Fitting a Nanobody to the Helix and Strand of a Treponema HMA Domain

A helix lying beside a β-strand poses two chemical problems at once. On the HMA domain-containing protein from Treponema, the helix mixes charged and polar side chains with alanines, whose methyl groups offer little surface to grip. The neighbouring strand presents valines, a charged arginine and backbone groups available for hydrogen bonding. A binder has to cover the nonpolar patches while satisfying the polar atoms around them.

The target sequence was: MEQKIYVAGMTGSEDEQKTAAAVSAVAGVKRCVVNFEKAQVFVDYDENTADIEKTIRDAISSCGFDVLG

The starting binder, a 124-residue nanobody, was: EVQLVESGGGLVQPGGSLRLSCAASGRLDNISYMGWYRQAPGKGRELVAGIFVDTGKTGYADSVKGRFTISRDNAKNTLYLQMNSLRPEDTAVYYCAFLGSTRIGGYHEYQAYWGQGTLVTVSS

Co-folded model of the target and the binder:
């Protein structure tokens, strides 16, 4: 299942990589696509994993970035 | 494909040291980030330390700063985590992960490759 998440606060490729690393660590996440300039994270995940959407958003927030929706 | 194998875990007393190794093989030419993660029982996996491949910059979780050091060898096939002054709260399964990236239009697609994990137990 794929979802778009808007994420503010990323300012370069290192912030993209940090975000992608945190999201990829979430159980059930298969891969992600990040563009810091457009403040977008697209994530492909297993929808059958409990609370995965909240866990993904929490992982992004733990990097110090703001999840907008 | 990237294959990762961790080693170096074990049982150690508080204040002790361990050195973890992560041997990598396969296609390594588009790897952008390398890191150590850990997962304590009943908790999610958390970042411990990472290296940005393009700059060589390192980053650490606040809980391990000054105690843990991430490094890699010059051949770039092996990632290390030197863990000093270990505490019971460091007990976890430790995973290495390599993050590959591919450019797609104006975006980067990221794929994580994980090892199987190595158990570190810090107990008196």

Residues are numbered sequentially along each chain, without an antibody numbering scheme. All structures and binding effects described here came from a prediction model, not from laboratory measurement.

In the starting complex, the binder's CDR3 ran along the target strand, making backbone hydrogen bonds to Cys32, Val34 and Asn35, and also reached the helix. CDR1, CDR2 and the framework residues Tyr37 and Trp114 met the helix between target Glu14 and Ala25. A script chose the substitutions, and each was made in, and compared with, the best design so far, called the incumbent.

Trial 1 introduced K57S in CDR2, and the complex was predicted to be about as stable as before. The binder's Lys57 had only grazed target Glu14, and serine did the same, so the lost positive charge apparently mattered little in this pose. Elsewhere, binder Ser32 stopped packing against target Gln17. The starting design remained the incumbent.

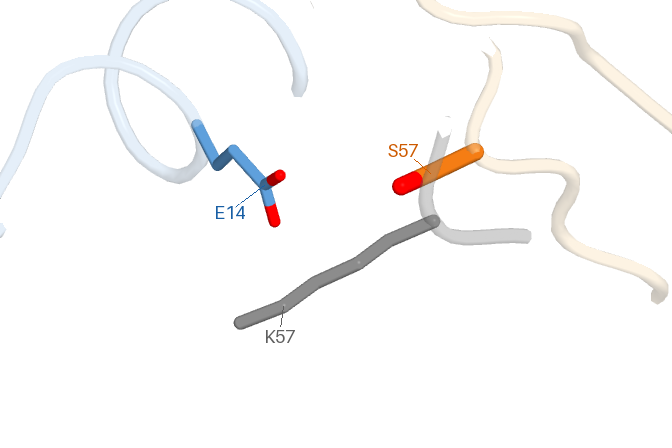
K57S beside target Glu14, with the old side chain in gray, the new one in orange and target residues in blue. Dashes in these pictures mark polar contacts in a single prediction; the description keeps to bonds found in a majority of the models.

In trial 2, the S32T variant was expected to bind about as tightly as the incumbent. Ser32, in CDR1, had rested against target Gln17. Threonine kept the hydroxyl and added a methyl group, yet made only marginal contact there, and binder Leu99 lost its packing on target Ala21. These small losses seemed tolerable, but the substitution was not kept.

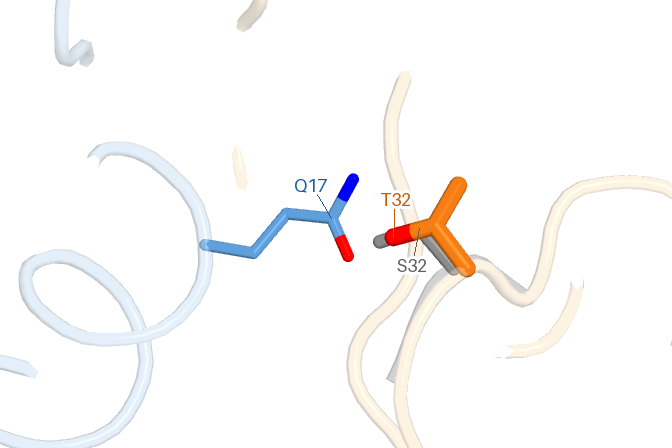
S32T beside target Gln17.

With L99I, in trial 3, the binder's modelled hold on the target was weaker. Leu99, in CDR3, had packed against Gln17, Ala20 and Ala21 of the target helix, whereas the variant could not be placed with confidence. Isoleucine has leucine's volume and hydrophobicity but branches closer to the backbone, which suggested that shape mattered here. Leucine stayed.

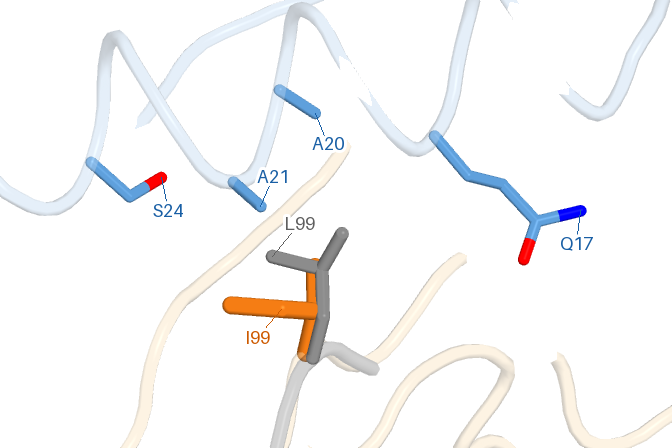
L99I with target Gln17, Ala20, Ala21 and Ser24.

After A112L in trial 4, predicted binding moved upward. Ala112, in CDR3, had scarcely reached target Ser24, while the longer leucine packed against both Ser24 and Ala25. Small helix residues leave room for a partner's side chain, and covering them probably outweighed the loss of packing between binder Tyr107 and target Phe42. This variant became the incumbent.

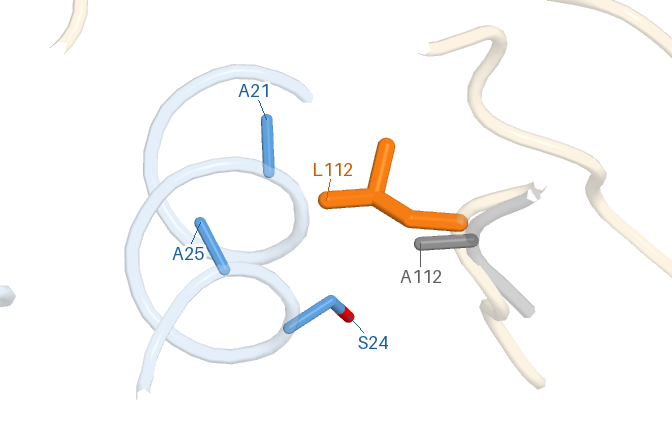
A112L with target Ala21, Ser24 and Ala25.

Trial 5 made L99F, and the computed affinity was much lower. Leucine's fit against target Gln17, Ala20 and Ala21 gave way to a complex with no reliable pose. Phenylalanine is also hydrophobic, but its broad, rigid ring may have been too large for the space over the helix. It was discarded.

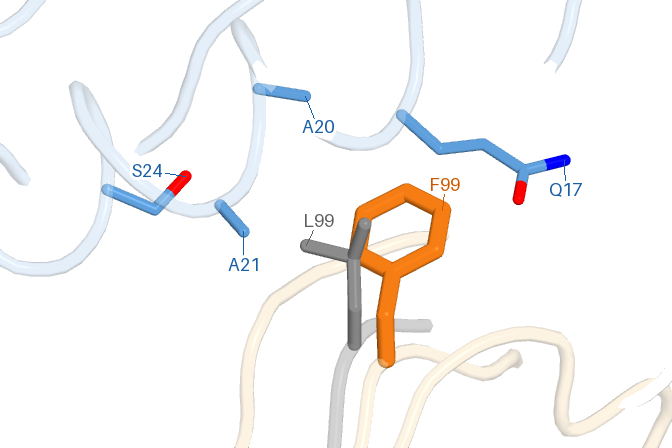
L99F laid onto the earlier design's pose, with target Gln17, Ala20, Ala21 and Ser24.

Once the binder acquired Y110V in trial 6, the complex was predicted to be far less stable. Tyr110, in CDR3, had bridged both parts of the site. It hydrogen-bonded to target Glu16, packed against Glu16, Gln17, Ala20 and Val34, and paired its backbone with that of Cys32. Valine has neither the reach nor the hydroxyl, and the model found no dependable arrangement for it. Tyrosine was retained.

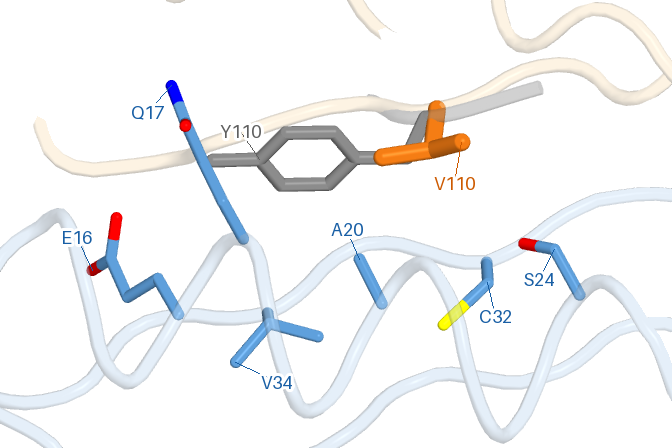
Y110V with target Glu16, Gln17, Ala20, Cys32 and Val34.

The Y110L variant of trial 7 was expected to bind far less tightly than the incumbent. Leucine offered more nonpolar surface than valine, yet its pose was also uncertain. The site appeared to need tyrosine's flat ring between helix and strand, its hydrogen bond to target Glu16, or both; these substitutions could not separate the two. The incumbent stood.

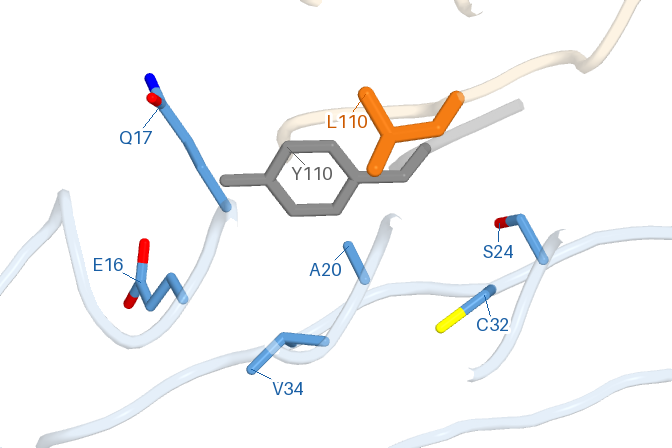
Y110L with target Glu16, Gln17, Ala20, Cys32 and Val34.

In trial 8, L99T left the binder with a much weaker predicted hold. No trustworthy pose replaced leucine's packing on target Gln17, Ala20 and Ala21. Threonine branches near the backbone as isoleucine does, and is also shorter and polar, so it probably covered the alanine methyl groups poorly. It was not adopted.

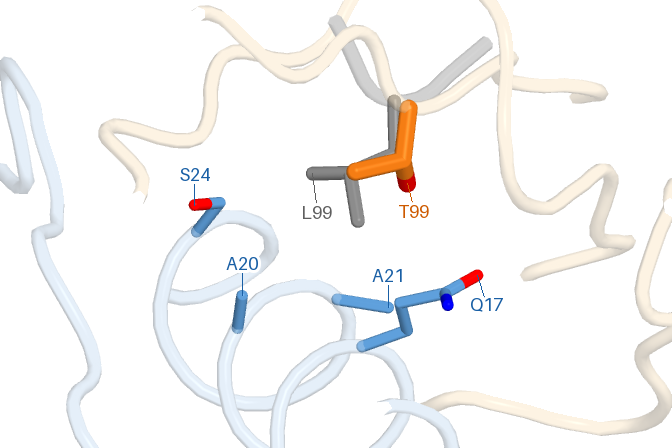
L99T with target Gln17, Ala20, Ala21 and Ser24.

With Y107S in trial 9, modelled binding moved sharply downward. In the incumbent, the CDR3 residue Tyr107 lay against target Val33, Asn35 and Lys38, and the variant had no well-defined position on the target. Serine retained a hydroxyl but lacked the ring, implying that tyrosine's reach and broad surface were what counted. The substitution was dropped.

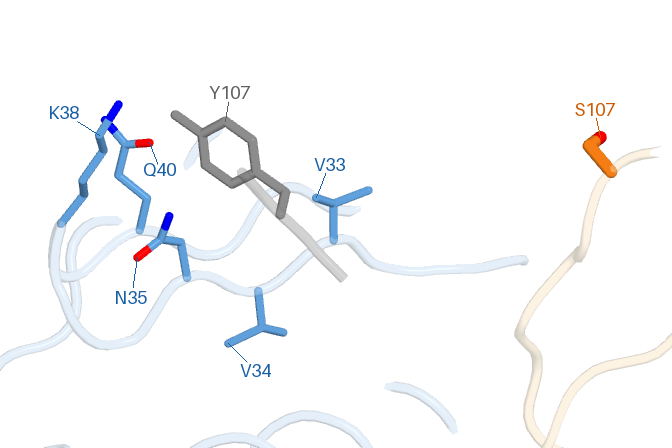
Y107S laid onto the earlier design's pose, with target Val33, Asn35, Lys38 and Gln40.

Trial 10 applied K57S to the incumbent carrying Leu112, and this time the predicted affinity was higher. Here Lys57 had formed a salt bridge with target Glu14, which serine reduced to a glancing contact. Binder Gly106 also lost its backbone hydrogen bond to target Asn35. These contacts did not explain the gain, although exposed salt bridges often contribute little. Comparison with trial 1 showed that a substitution can fare differently in a different background. Ser57 was carried forward.

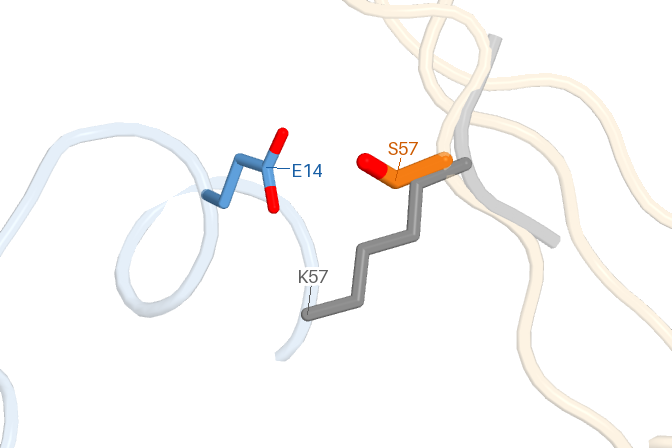
K57S beside target Glu14.

When the binder took on S57Y in trial 11, the computed complex was far less stable. Serine had sat at the fringe of the interface near target Glu14, and the tyrosine variant yielded no credible pose. A bulky ring may have crowded a spot that could accommodate a small serine or a flexible lysine. Serine remained.

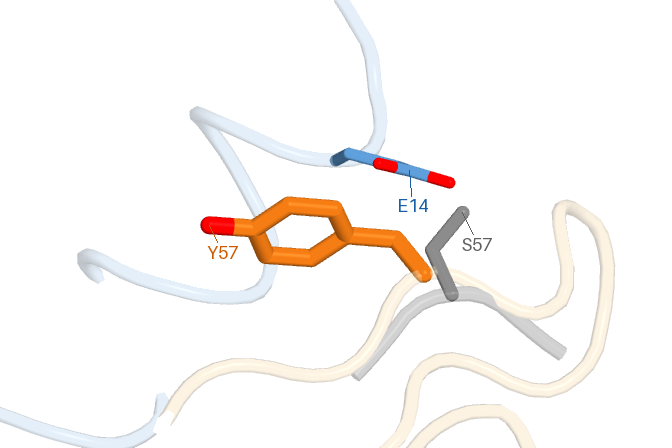
S57Y laid onto the earlier design's pose, beside target Glu14.

In trial 12, the E109F variant was predicted to bind about as tightly as the incumbent. Glu109, in CDR3, had packed against Arg31 and Val33 of the target strand and formed a salt bridge with Arg31. Phenylalanine kept the packing without the charge, while binder Tyr107 lost its packing on target Asn35. Either the salt bridge added little or the ring compensated for it. Glutamate was kept.

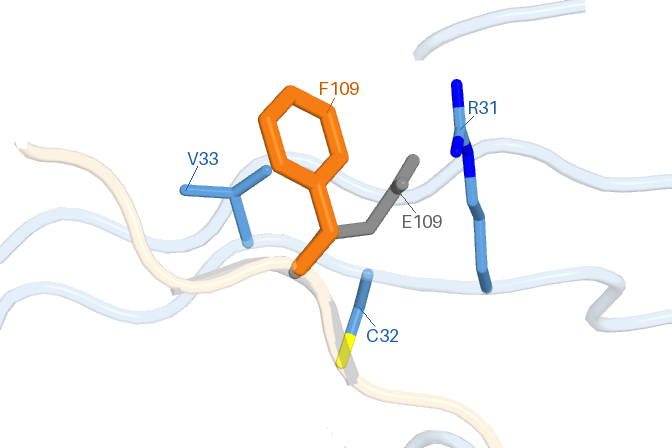
E109F with target Arg31, Cys32 and Val33.

H108L, in trial 13, gave the binder a stronger modelled hold. In the incumbent, this CDR3 histidine only brushed target Glu16, Cys32, Val33 and Val34, and leucine did likewise. The differences lay elsewhere: binder Leu112 gained packing on target Ala21, while Tyr107 lost its packing on Asn35 and a hydrogen bond to Lys38. The benefit may have come from a resettling of the loop, though the contacts left the cause unclear. The variant became the incumbent.

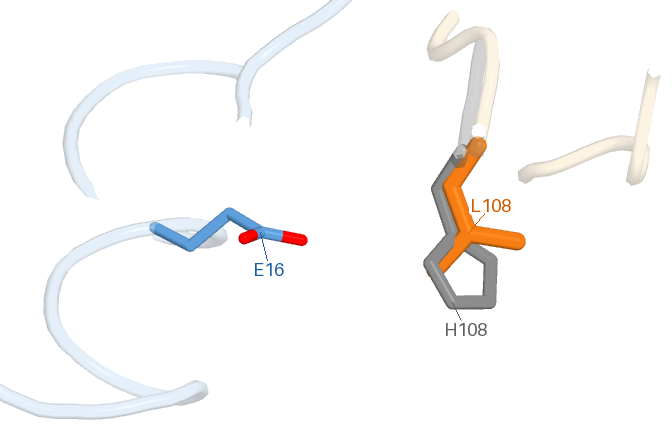
H108L beside target Glu16.

Following F52L in trial 14, predicted binding fell steeply. Phe52, in CDR2, had packed against target Glu14, and leucine still did. However, binder Leu99 lost its packing on target Gln17 and Leu112 its packing on Ala21, even as Tyr107 regained the hydrogen bond to Lys38. The aromatic ring may therefore have helped seat the binder along the whole helix. Phenylalanine stayed.

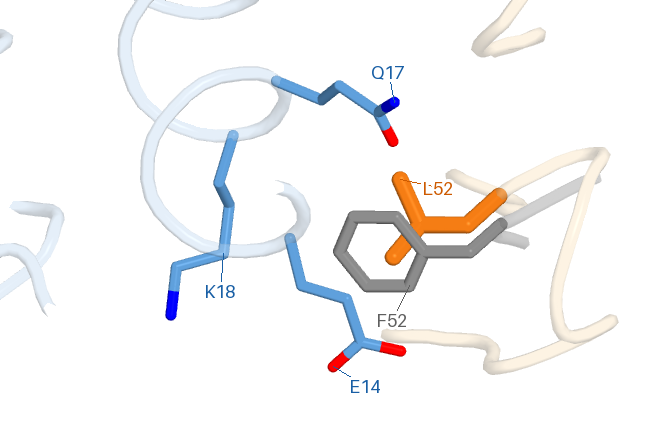
F52L with target Glu14, Gln17 and Lys18.

After Y33V in trial 15, the expected affinity was about the same. Tyr33, in CDR1, had packed on target Ala21, whereas valine packed on Gln17, one helical turn away. Binder Leu112 lost its packing on Ala21, and Tyr107 gained a hydrogen bond to target Lys38. The exchanges apparently balanced, suggesting that this position did not require a ring. The incumbent was unchanged.

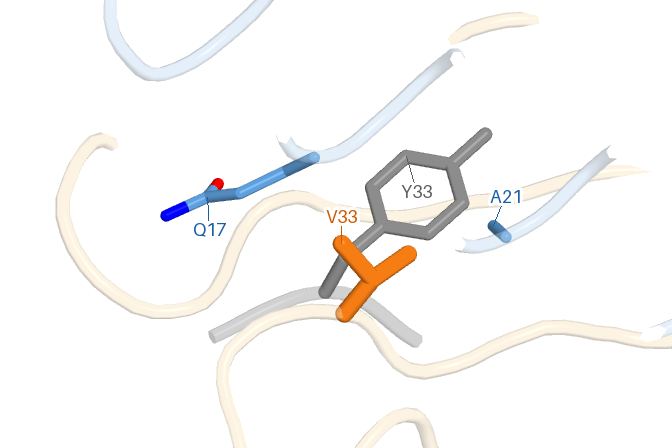
Y33V with target Gln17 and Ala21.

Trial 16 introduced L108P, and the complex was predicted to be much less stable. Leu108 had made only light contact with target Glu16 and the strand from Cys32 to Val34, yet the proline variant could not be positioned reliably. Unlike histidine and leucine, proline lacks a backbone NH and restricts the chain's geometry, so it probably distorted the stretch of CDR3 that followed the strand. Leucine was retained.

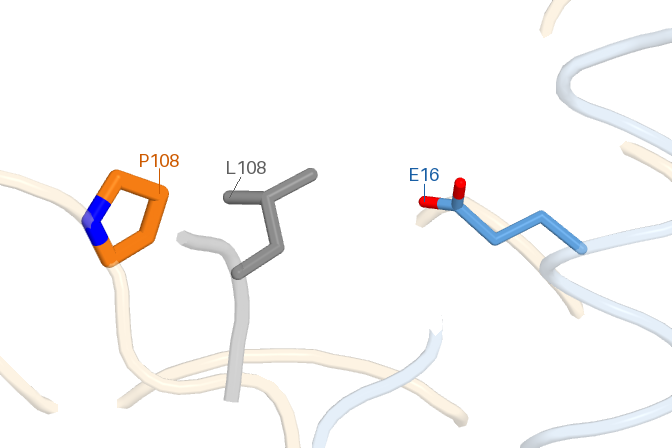
L108P laid onto the earlier design's pose, beside target Glu16.

The L99W variant of trial 17 was modelled as binding far less tightly than the incumbent. Leucine's contacts with target Gln17, Ala20 and Ala21 again gave way to an uncertain pose. Larger, smaller and differently branched residues had all fared worse here, consistent with a snug space matched to leucine. Tryptophan was set aside.

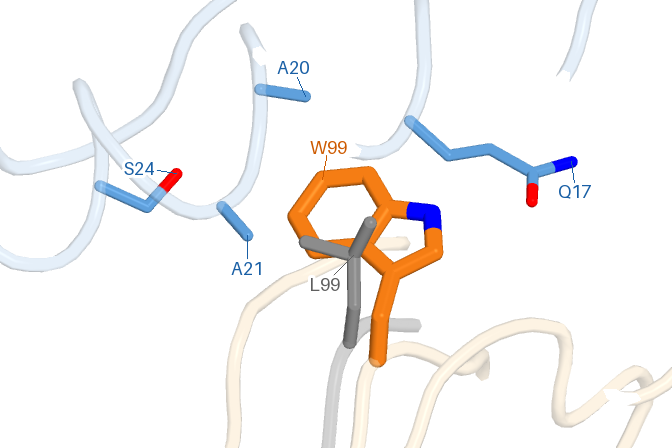
L99W laid onto the earlier design's pose, with target Gln17, Ala20, Ala21 and Ser24.

With F52E in trial 18, the binder's predicted hold was far weaker. Phenylalanine had packed against target Glu14, and the variant produced no convincing pose. Glutamate may have been repelled by Glu14, but uncharged leucine had also fared poorly, so loss of the ring was the likelier common cause. The incumbent was kept.

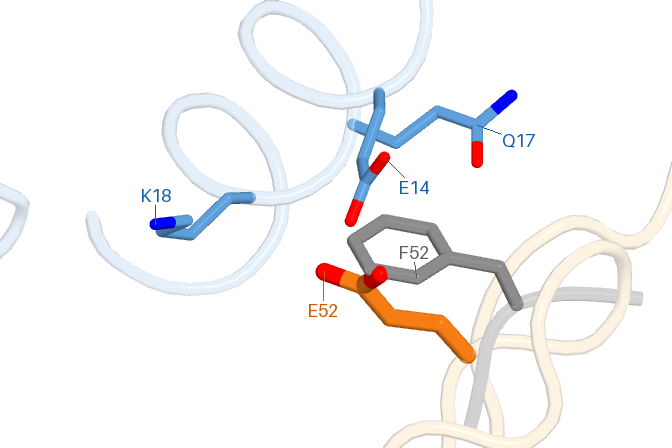
F52E with target Glu14, Gln17 and Lys18.

The best design overall was the one from trial 13, K57S+H108L+A112L, which was predicted to bind far better than the start and had a confidently modelled interface.

Its sequence was: EVQLVESGGGLVQPGGSLRLSCAASGRLDNISYMGWYRQAPGKGRELVAGIFVDTGSTGYADSVKGRFTISRDNAKNTLYLQMNSLRPEDTAVYYCAFLGSTRIGGYLEYQLYWGQGTLVTVSS

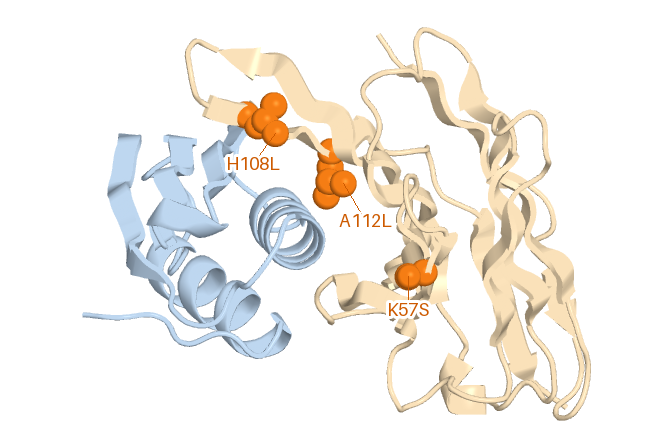
The whole final complex, with the target in pale blue, the binder in pale orange and the side chains that differ from the start as orange spheres.

Taken together, the predictions favored closely fitted nonpolar side chains over the target helix and aromatic residues at particular anchors. Leucine suited binder position 99, against target Gln17, Ala20 and Ala21, and position 112, against Ala21, Ser24 and Ala25. Tyrosine was preferred at 110, joining target Glu16 and Ala20 to the strand, and at 107, over Val33. Phenylalanine was preferred at 52, against Glu14. Binder Thr55 hydrogen-bonded to Glu14, and Tyr37 and Trp114 packed on Ala25, but none of these was varied.

At the margins, the predictions favored leucine at binder position 108 and, once Leu112 was present, serine at 57. Positions 32, 33 and 109 each tolerated the replacement tried, and neither the salt bridge to target Glu14 nor that to Arg31 appeared essential. The changes to avoid, according to the model, were altering the size or branching of Leu99, removing the rings at 52, 107 or 110, placing a bulky ring at 57, and putting proline at 108, where CDR3 ran beside the target strand.